# Binder variants against a bacterial 3-methylmercaptopropionyl-CoA ligase

The target is bacterial 3-methylmercaptopropionyl-CoA ligase, possibly a single domain of it. The site lies near the C-terminus of the sequence shown and spans a short strand, a long loop and a helix.

Target sequence: MIISGGVNIYPREIEDVLIQHPAVRDVAVFGIPDAEMGEQVKAVVEPMADAGPSDALAQALIEHARARLAHYKVPKSVDFMDELPRLPTGKLYKQALRAAYAGRTG

The starting binder is a helical minibinder of 85 residues: MSYKESVRDLMKLMLDYDNLSEKEKEKYFDLWSLLDPEDVDYFREKMKKAKSPKEKEKIRKEHKQALKESKEVYEKYMKQIKKLQ

In silico complex, binder last:
């Protein structure tokens, strides 16, 4: 659960929307620190092999989310990885990703 | 309760926290902060409910295994993760 401006945001709802985009092979959504809101929504995407990472794809994914979700649930930005980390159980290892953004804006 | 506060609370539940040096506290904190928030909460609740030294030792063993798994995955992806900054 992400808390942004006192509002609860559920990463799975956003992940379910983003995974439907044809350029997305896998996606992790989580909260990262935000000076104003406490947390902001971050998405890290594993793109399909034929899509590749780009600013254009990041913007397209944000627009895809905007068309399908309330504005406050839309990721502020999208980053890319070749392969998302998963624990032996198959679960996304989000803490590793969140830790990369700790202190980023501070 | 923030994530950092939850990790510190788990340290207090599992370790002789007040007798650790500040350097030791920092080392445990950095390592134990590899766990996902829900796993930190799981171990906190298990420790709070444990009624015997045998139960607590079982929880500590499970926690050590979870840390090992998280650390191994973190190390596997560390270069890619650092590029996100």
């Amino acid at each position: 659960m992400i808390i942004s401006g006192g509002v609860n945001i559920y990463p799975r709802e956003i992940e379910d929307v983003l995974i439907q985009h044809p350029a997305v092979r896998d996606v992790a959504v989580f909260g990262i620190p935000d000076a104003e809101m406490g947390e902001q929504v971050k998405a890290v995407v594993e793109p399909m092999a034929d899509a590749g990472p780009s600013d254009a794809l990041a913007q397209a994914l944000i627009e895809h989310a905007r068309a399908r979700l309330a504005h406050y649930k839309v990721p502020k930005s999208v980053d890319f990885m070749d392969e998302l980390p998963r624990l032996p159980t198959g679960k996304l290892y989000k803490q590793a990703l969140r830790a990369a953004y700790a202190g980023r804006t501070g | 309760m923030s994530y950092k506060e939850s990790v510190r609370d788990l340290m207090k539940l599992m370790l002789d926290y007040d007798n650790l040096s500040e350097k030791e506290k920092e080392k445990y904190f950095d390592l134990w902060s590899l766990l996902d928030p829900e796993d930190v909460d799981y171990f906190r609740e298990k420790m709070k409910k444990a009624k015997s030294p045998k139960e607590k030792e079982k929880i500590r063993k499970e926690h050590k295994q979870a840390l090992k798994e998280s650390k191994e995955v973190y190390e596997k992806y560390m270069k890619q993760i650092k590029k996100l900054q």

All structures and binding outcomes here come from computed models, not measurements. Each variant is compared with the current lead, initially the starting binder.

## Variant 1

Changing P to Y at position 37 is predicted to be very harmful to binding. The proline, in binder helix 3, only grazes target Q95 and R98, and the variant cannot be placed reliably. Proline's rigidity or small size may matter here.

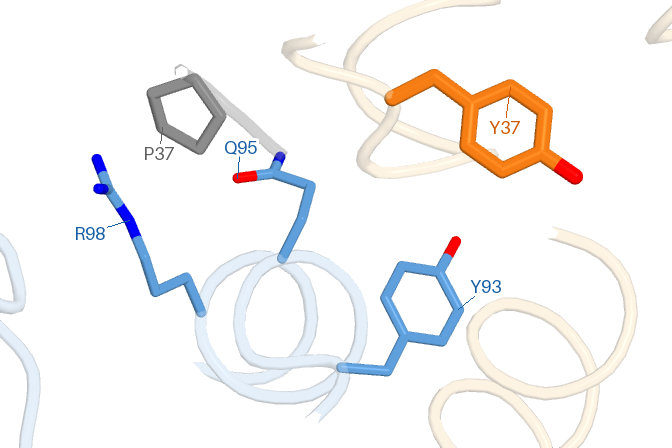
P to Y at position 37, overlaid on the earlier pose near target Y93, Q95 and R98, with the old side chain gray, the new orange and the target blue. In every panel, a dashed line is a polar contact in that particular model; the text goes by what most predictions agree on, which may be fewer bonds.

## Variant 2

With D to L at position 36, S to T at 70 and Y to R at 77, predicted binding weakens sharply. No dependable pose emerges. Leucine cannot keep D36's salt bridge to target K91, and S70 and Y77 also touch the target, so the cause is unresolved.

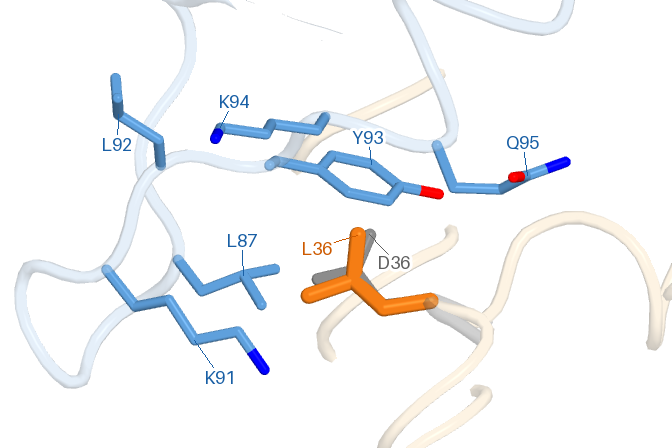
D to L at position 36, overlaid on the earlier pose near target K91, Y93 and Q95.

## Variant 3

Here D to S at position 36 lowers predicted binding. In this binder loop, aspartate pairs with target K91 and hydrogen-bonds to the Q95 backbone, while serine merely brushes Q95. It is probably too short and lacks the useful charge. Binder Q85 also loses target A100.

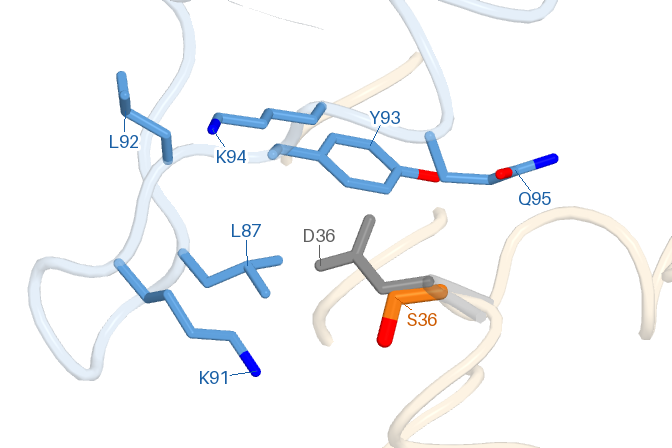
D to S at position 36, with target K91, Y93 and Q95.

## Variant 4

Changing Y to M at position 3 is predicted to harm binding. The tyrosine in binder helix 1 rests against target Q95, which methionine hardly reaches. A flat ring may cover the glutamine better than a flexible chain does.

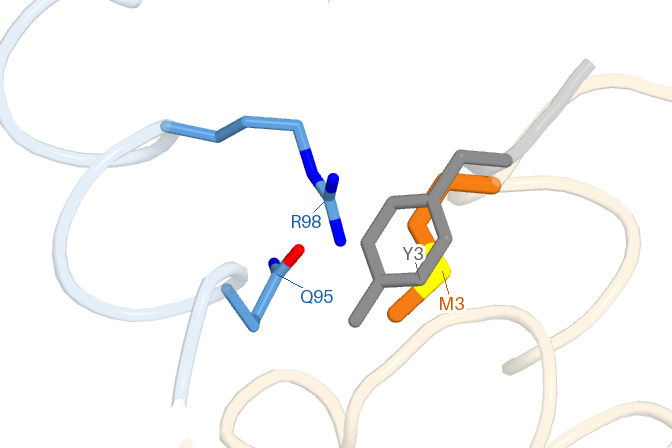
Y to M at position 3, with target Q95 and R98.

## Variant 5

With S to L at position 70, modelled binding weakens. Both residues meet target Y93 from binder helix 4. Elsewhere, the binder gains a hydrogen bond from Q80, but D36 loses its bond to target Q95, D39 its salt bridge to K91, and E69 its contact with P88. Leucine's branched shape may shift the fit.

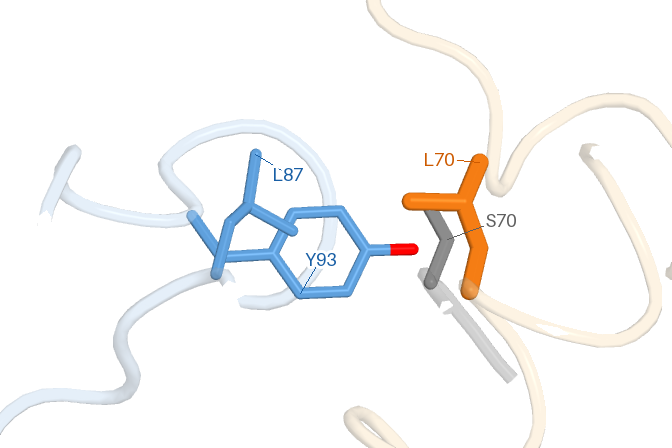
S to L at position 70, with target L87 and Y93.

## Variant 6

Here Y to F at position 74 keeps predicted binding about steady. Either ring lies against target A96, suggesting that the hydroxyl adds little. The current lead keeps tyrosine.

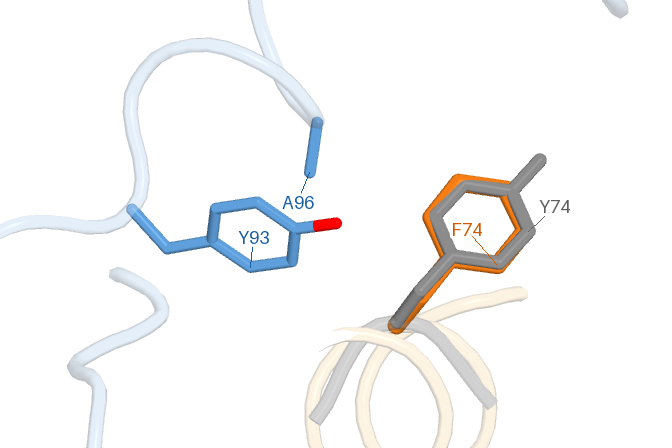
Y to F at position 74, with target Y93 and A96.

## Variant 7

Changing S to G at position 70 is expected to harm binding. Serine's contact with target Y93 fades to a faint touch on L87 and Y93. Glycine offers no side chain to this surface and may also loosen the helix.

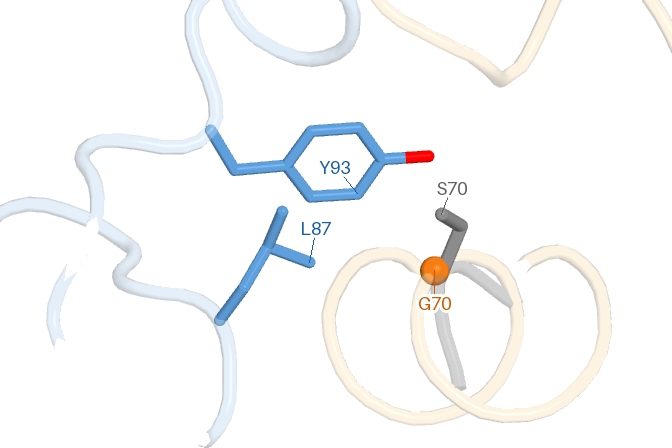
S to G at position 70, with target L87 and Y93.

## Variant 8

With D to E at position 36, predicted binding improves. Glutamate gives up the salt bridge to target K91, but lies along Y93 and Q95 and hydrogen-bonds to the K94 backbone as well as that of Q95. The extra methylene plausibly brings the carboxylate closer to these backbone amides. This variant becomes the current lead.

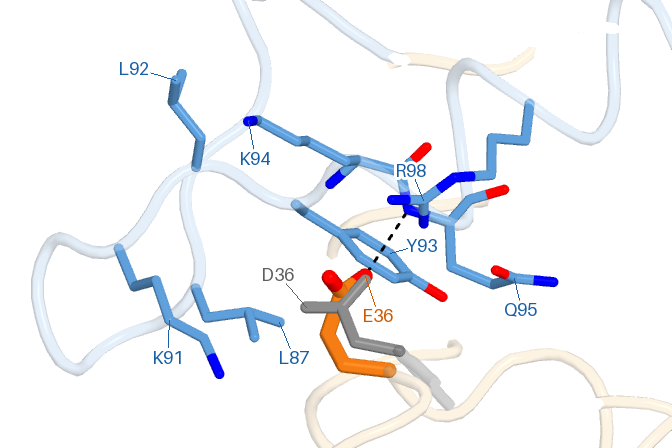
D to E at position 36, with target K91, Y93, K94 and Q95.

## Variant 9

Here Y to W at position 3, E to A at 36 and Y to M at 77 greatly lower predicted binding. The modelled placement is unreliable. Alanine cannot make E36's side-chain hydrogen bonds, and methionine removes the ring against target E83 and P85, but no change is tested alone.

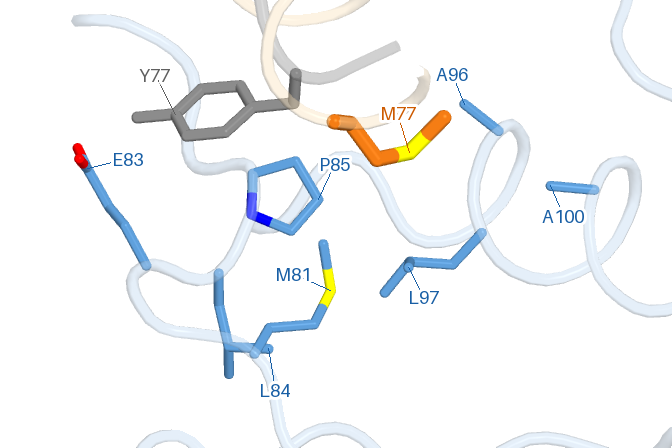
Y to M at position 77, with target M81, E83 and P85.

## Variant 10

Changing S to Y at position 70, Y to H at 77 and Q to M at 85 is predicted to benefit binding. Y70 covers target L87 as well as Y93. H77 stays against E83 and P85 without tyrosine's hydrogen bond to E83. M85 settles on A100, whereas glutamine only skims Y101 and R104 in the current lead.

Binder K76 gains a salt bridge to target E83, while E69 and I81 lose contacts. Broader nonpolar coverage may explain the gain, though no single change can be credited. All three carry forward.

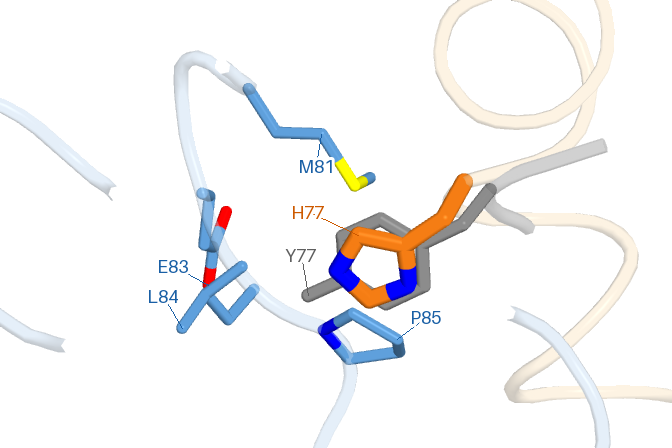
Y to H at position 77, with target M81, E83 and P85.

## Variant 11

With L to M at position 34, L to F at 35 and L to R at 84, computed binding weakens greatly. Position 34 keeps its backbone hydrogen bond to target Y93, and 35 stays marginal. R84 gains a salt bridge to D79 and hydrogen bonds to F80 and Y101, but leaves M81. Placing a charge on this largely nonpolar patch may cost more than those bonds repay, although the other changes could contribute.

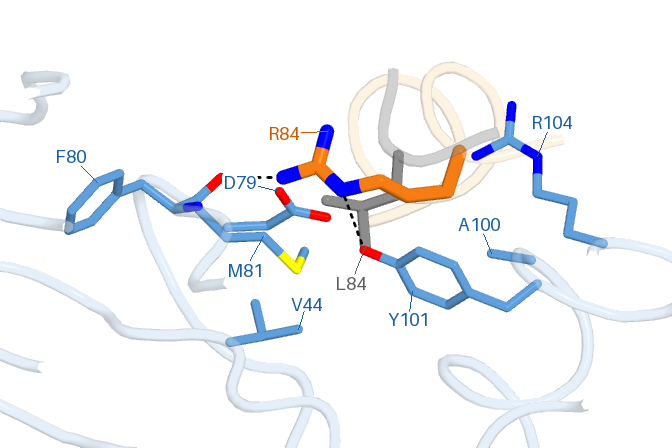
L to R at position 84, with target D79, F80, M81 and Y101.

## Variant 12

Here S to L at position 33, Q to M at 80 and L to F at 84 sharply lower expected binding. The complex has no trustworthy geometry. Methionine cannot replicate Q80's hydrogen bond to the target D82 backbone, and phenylalanine might crowd M81 and Y101, but neither explanation is established.

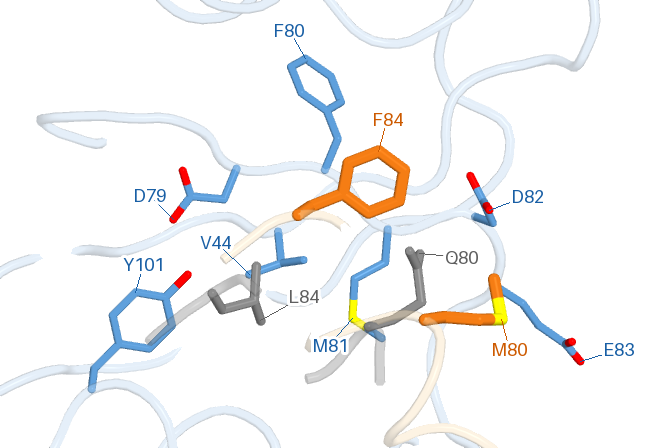
L to F at position 84 and Q to M at 80, overlaid on the earlier pose near target M81, D82 and Y101.

## Variant 13

Changing K to E at position 58 is predicted to be essentially inconsequential for binding. Neither residue makes lasting contact with the target from this part of helix 4, which probably explains why the charge reversal is tolerated. The current lead stays.

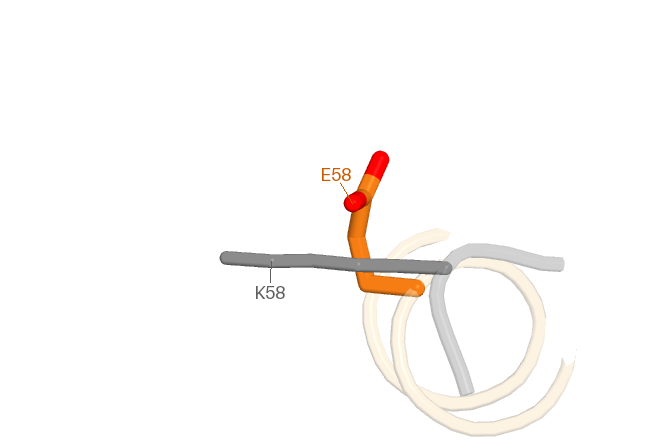
K to E at position 58, with no target residue close enough to draw.

## Variant 14

With L to Y at position 35, modelled binding improves. Both loop residues only graze target Q95. Binder E69 regains target P88, while S33 loses its backbone hydrogen bond to Q95. These contacts do not clearly explain the gain, which may be indirect. This variant becomes the current lead.

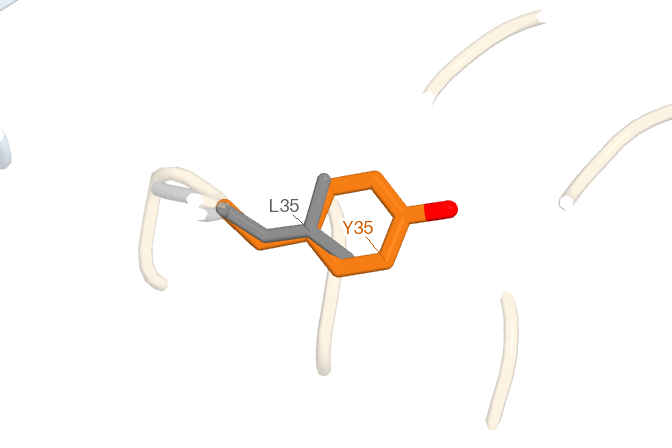
L to Y at position 35, with no target residue near enough to show.

## Variant 15

Here K to R at position 76 leaves predicted binding roughly steady. Lysine's salt bridge to target E83 disappears and arginine only brushes R86, so that bridge seems dispensable. Lysine is kept.

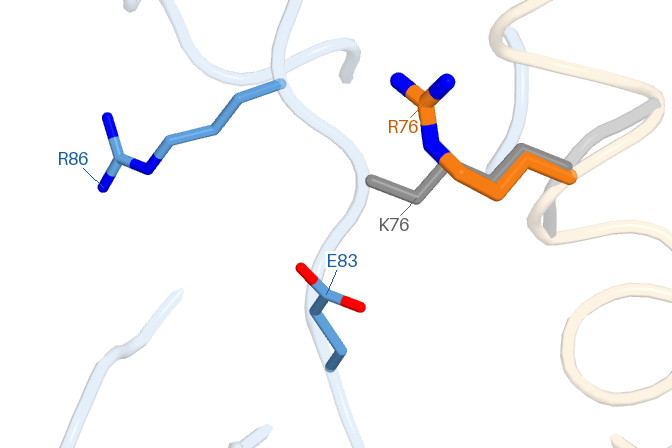
K to R at position 76, with target E83 and R86.

## Variant 16

Changing Y to S at position 70, H to Y at 77 and M to Q at 85 is predicted to harm binding greatly. This reverses variant 10. S70 hydrogen-bonds to target Y93 but leaves L87, Y77 bonds to the E83 side chain instead of its backbone, and Q85 leaves A100. Salt bridges from binder E36 to target R98 and from K76 to E83 also vanish. The result supports the three residues as a set, so the current lead keeps them.

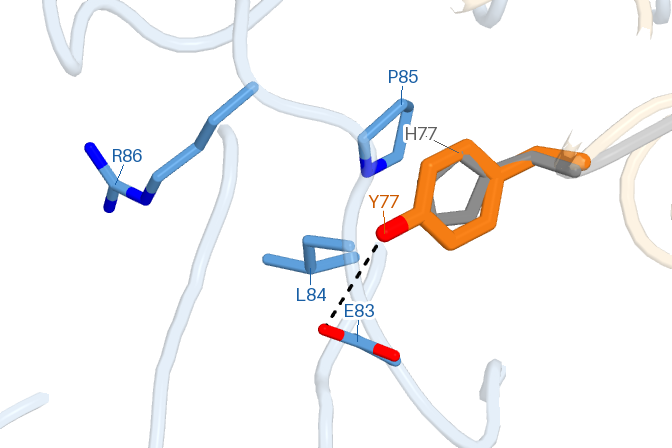
H to Y at position 77, with target E83, P85 and R86.

## What this target wants

The best design is variant 14, carrying Y35, E36, Y70, H77 and M85. Its modelled interface is confident, and it is predicted to bind far better than the start.

Final sequence: MSYKESVRDLMKLMLDYDNLSEKEKEKYFDLWSLYEPEDVDYFREKMKKAKSPKEKEKIRKEHKQALKEYKEVYEKHMKQIKKLM

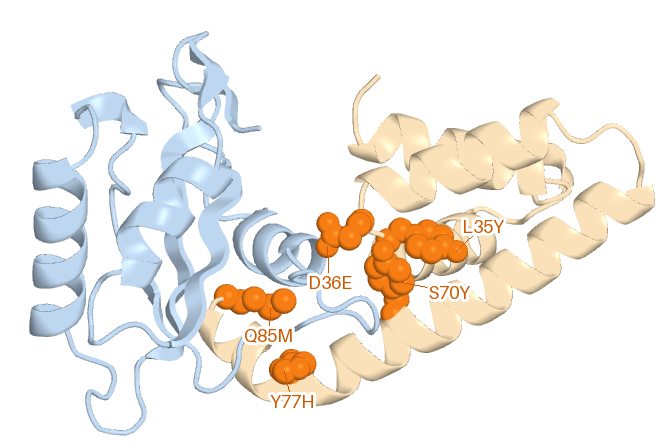
The final complex, with the target pale blue, the binder pale orange and the changed side chains as orange spheres.

Around target Y93 to R98, the predictions favor glutamate at binder position 36, which reaches the K94 and Q95 backbone and pairs with R98 in the final model. They also favor tyrosine at 3 against Q95, proline at 37 and, for unclear reasons, tyrosine at 35.

Along helix 4 and just beyond, they favor Y70 over target L87 and Y93, H77 against E83 and P85, and M85 on A100, supported only as a group. Either tyrosine or phenylalanine at 74 suits A96. Polar Q80 at the D82 backbone and nonpolar L84 against M81, A100 and Y101 appear worth keeping, though they are replaced only alongside other changes. Positions 58 and 76 tolerate the substitutions tried.

The predictions argue against serine at 36, tyrosine at 37, methionine at 3, and glycine or leucine at 70. Extra polar bonds, like those of R84, do not by themselves ensure better predicted binding.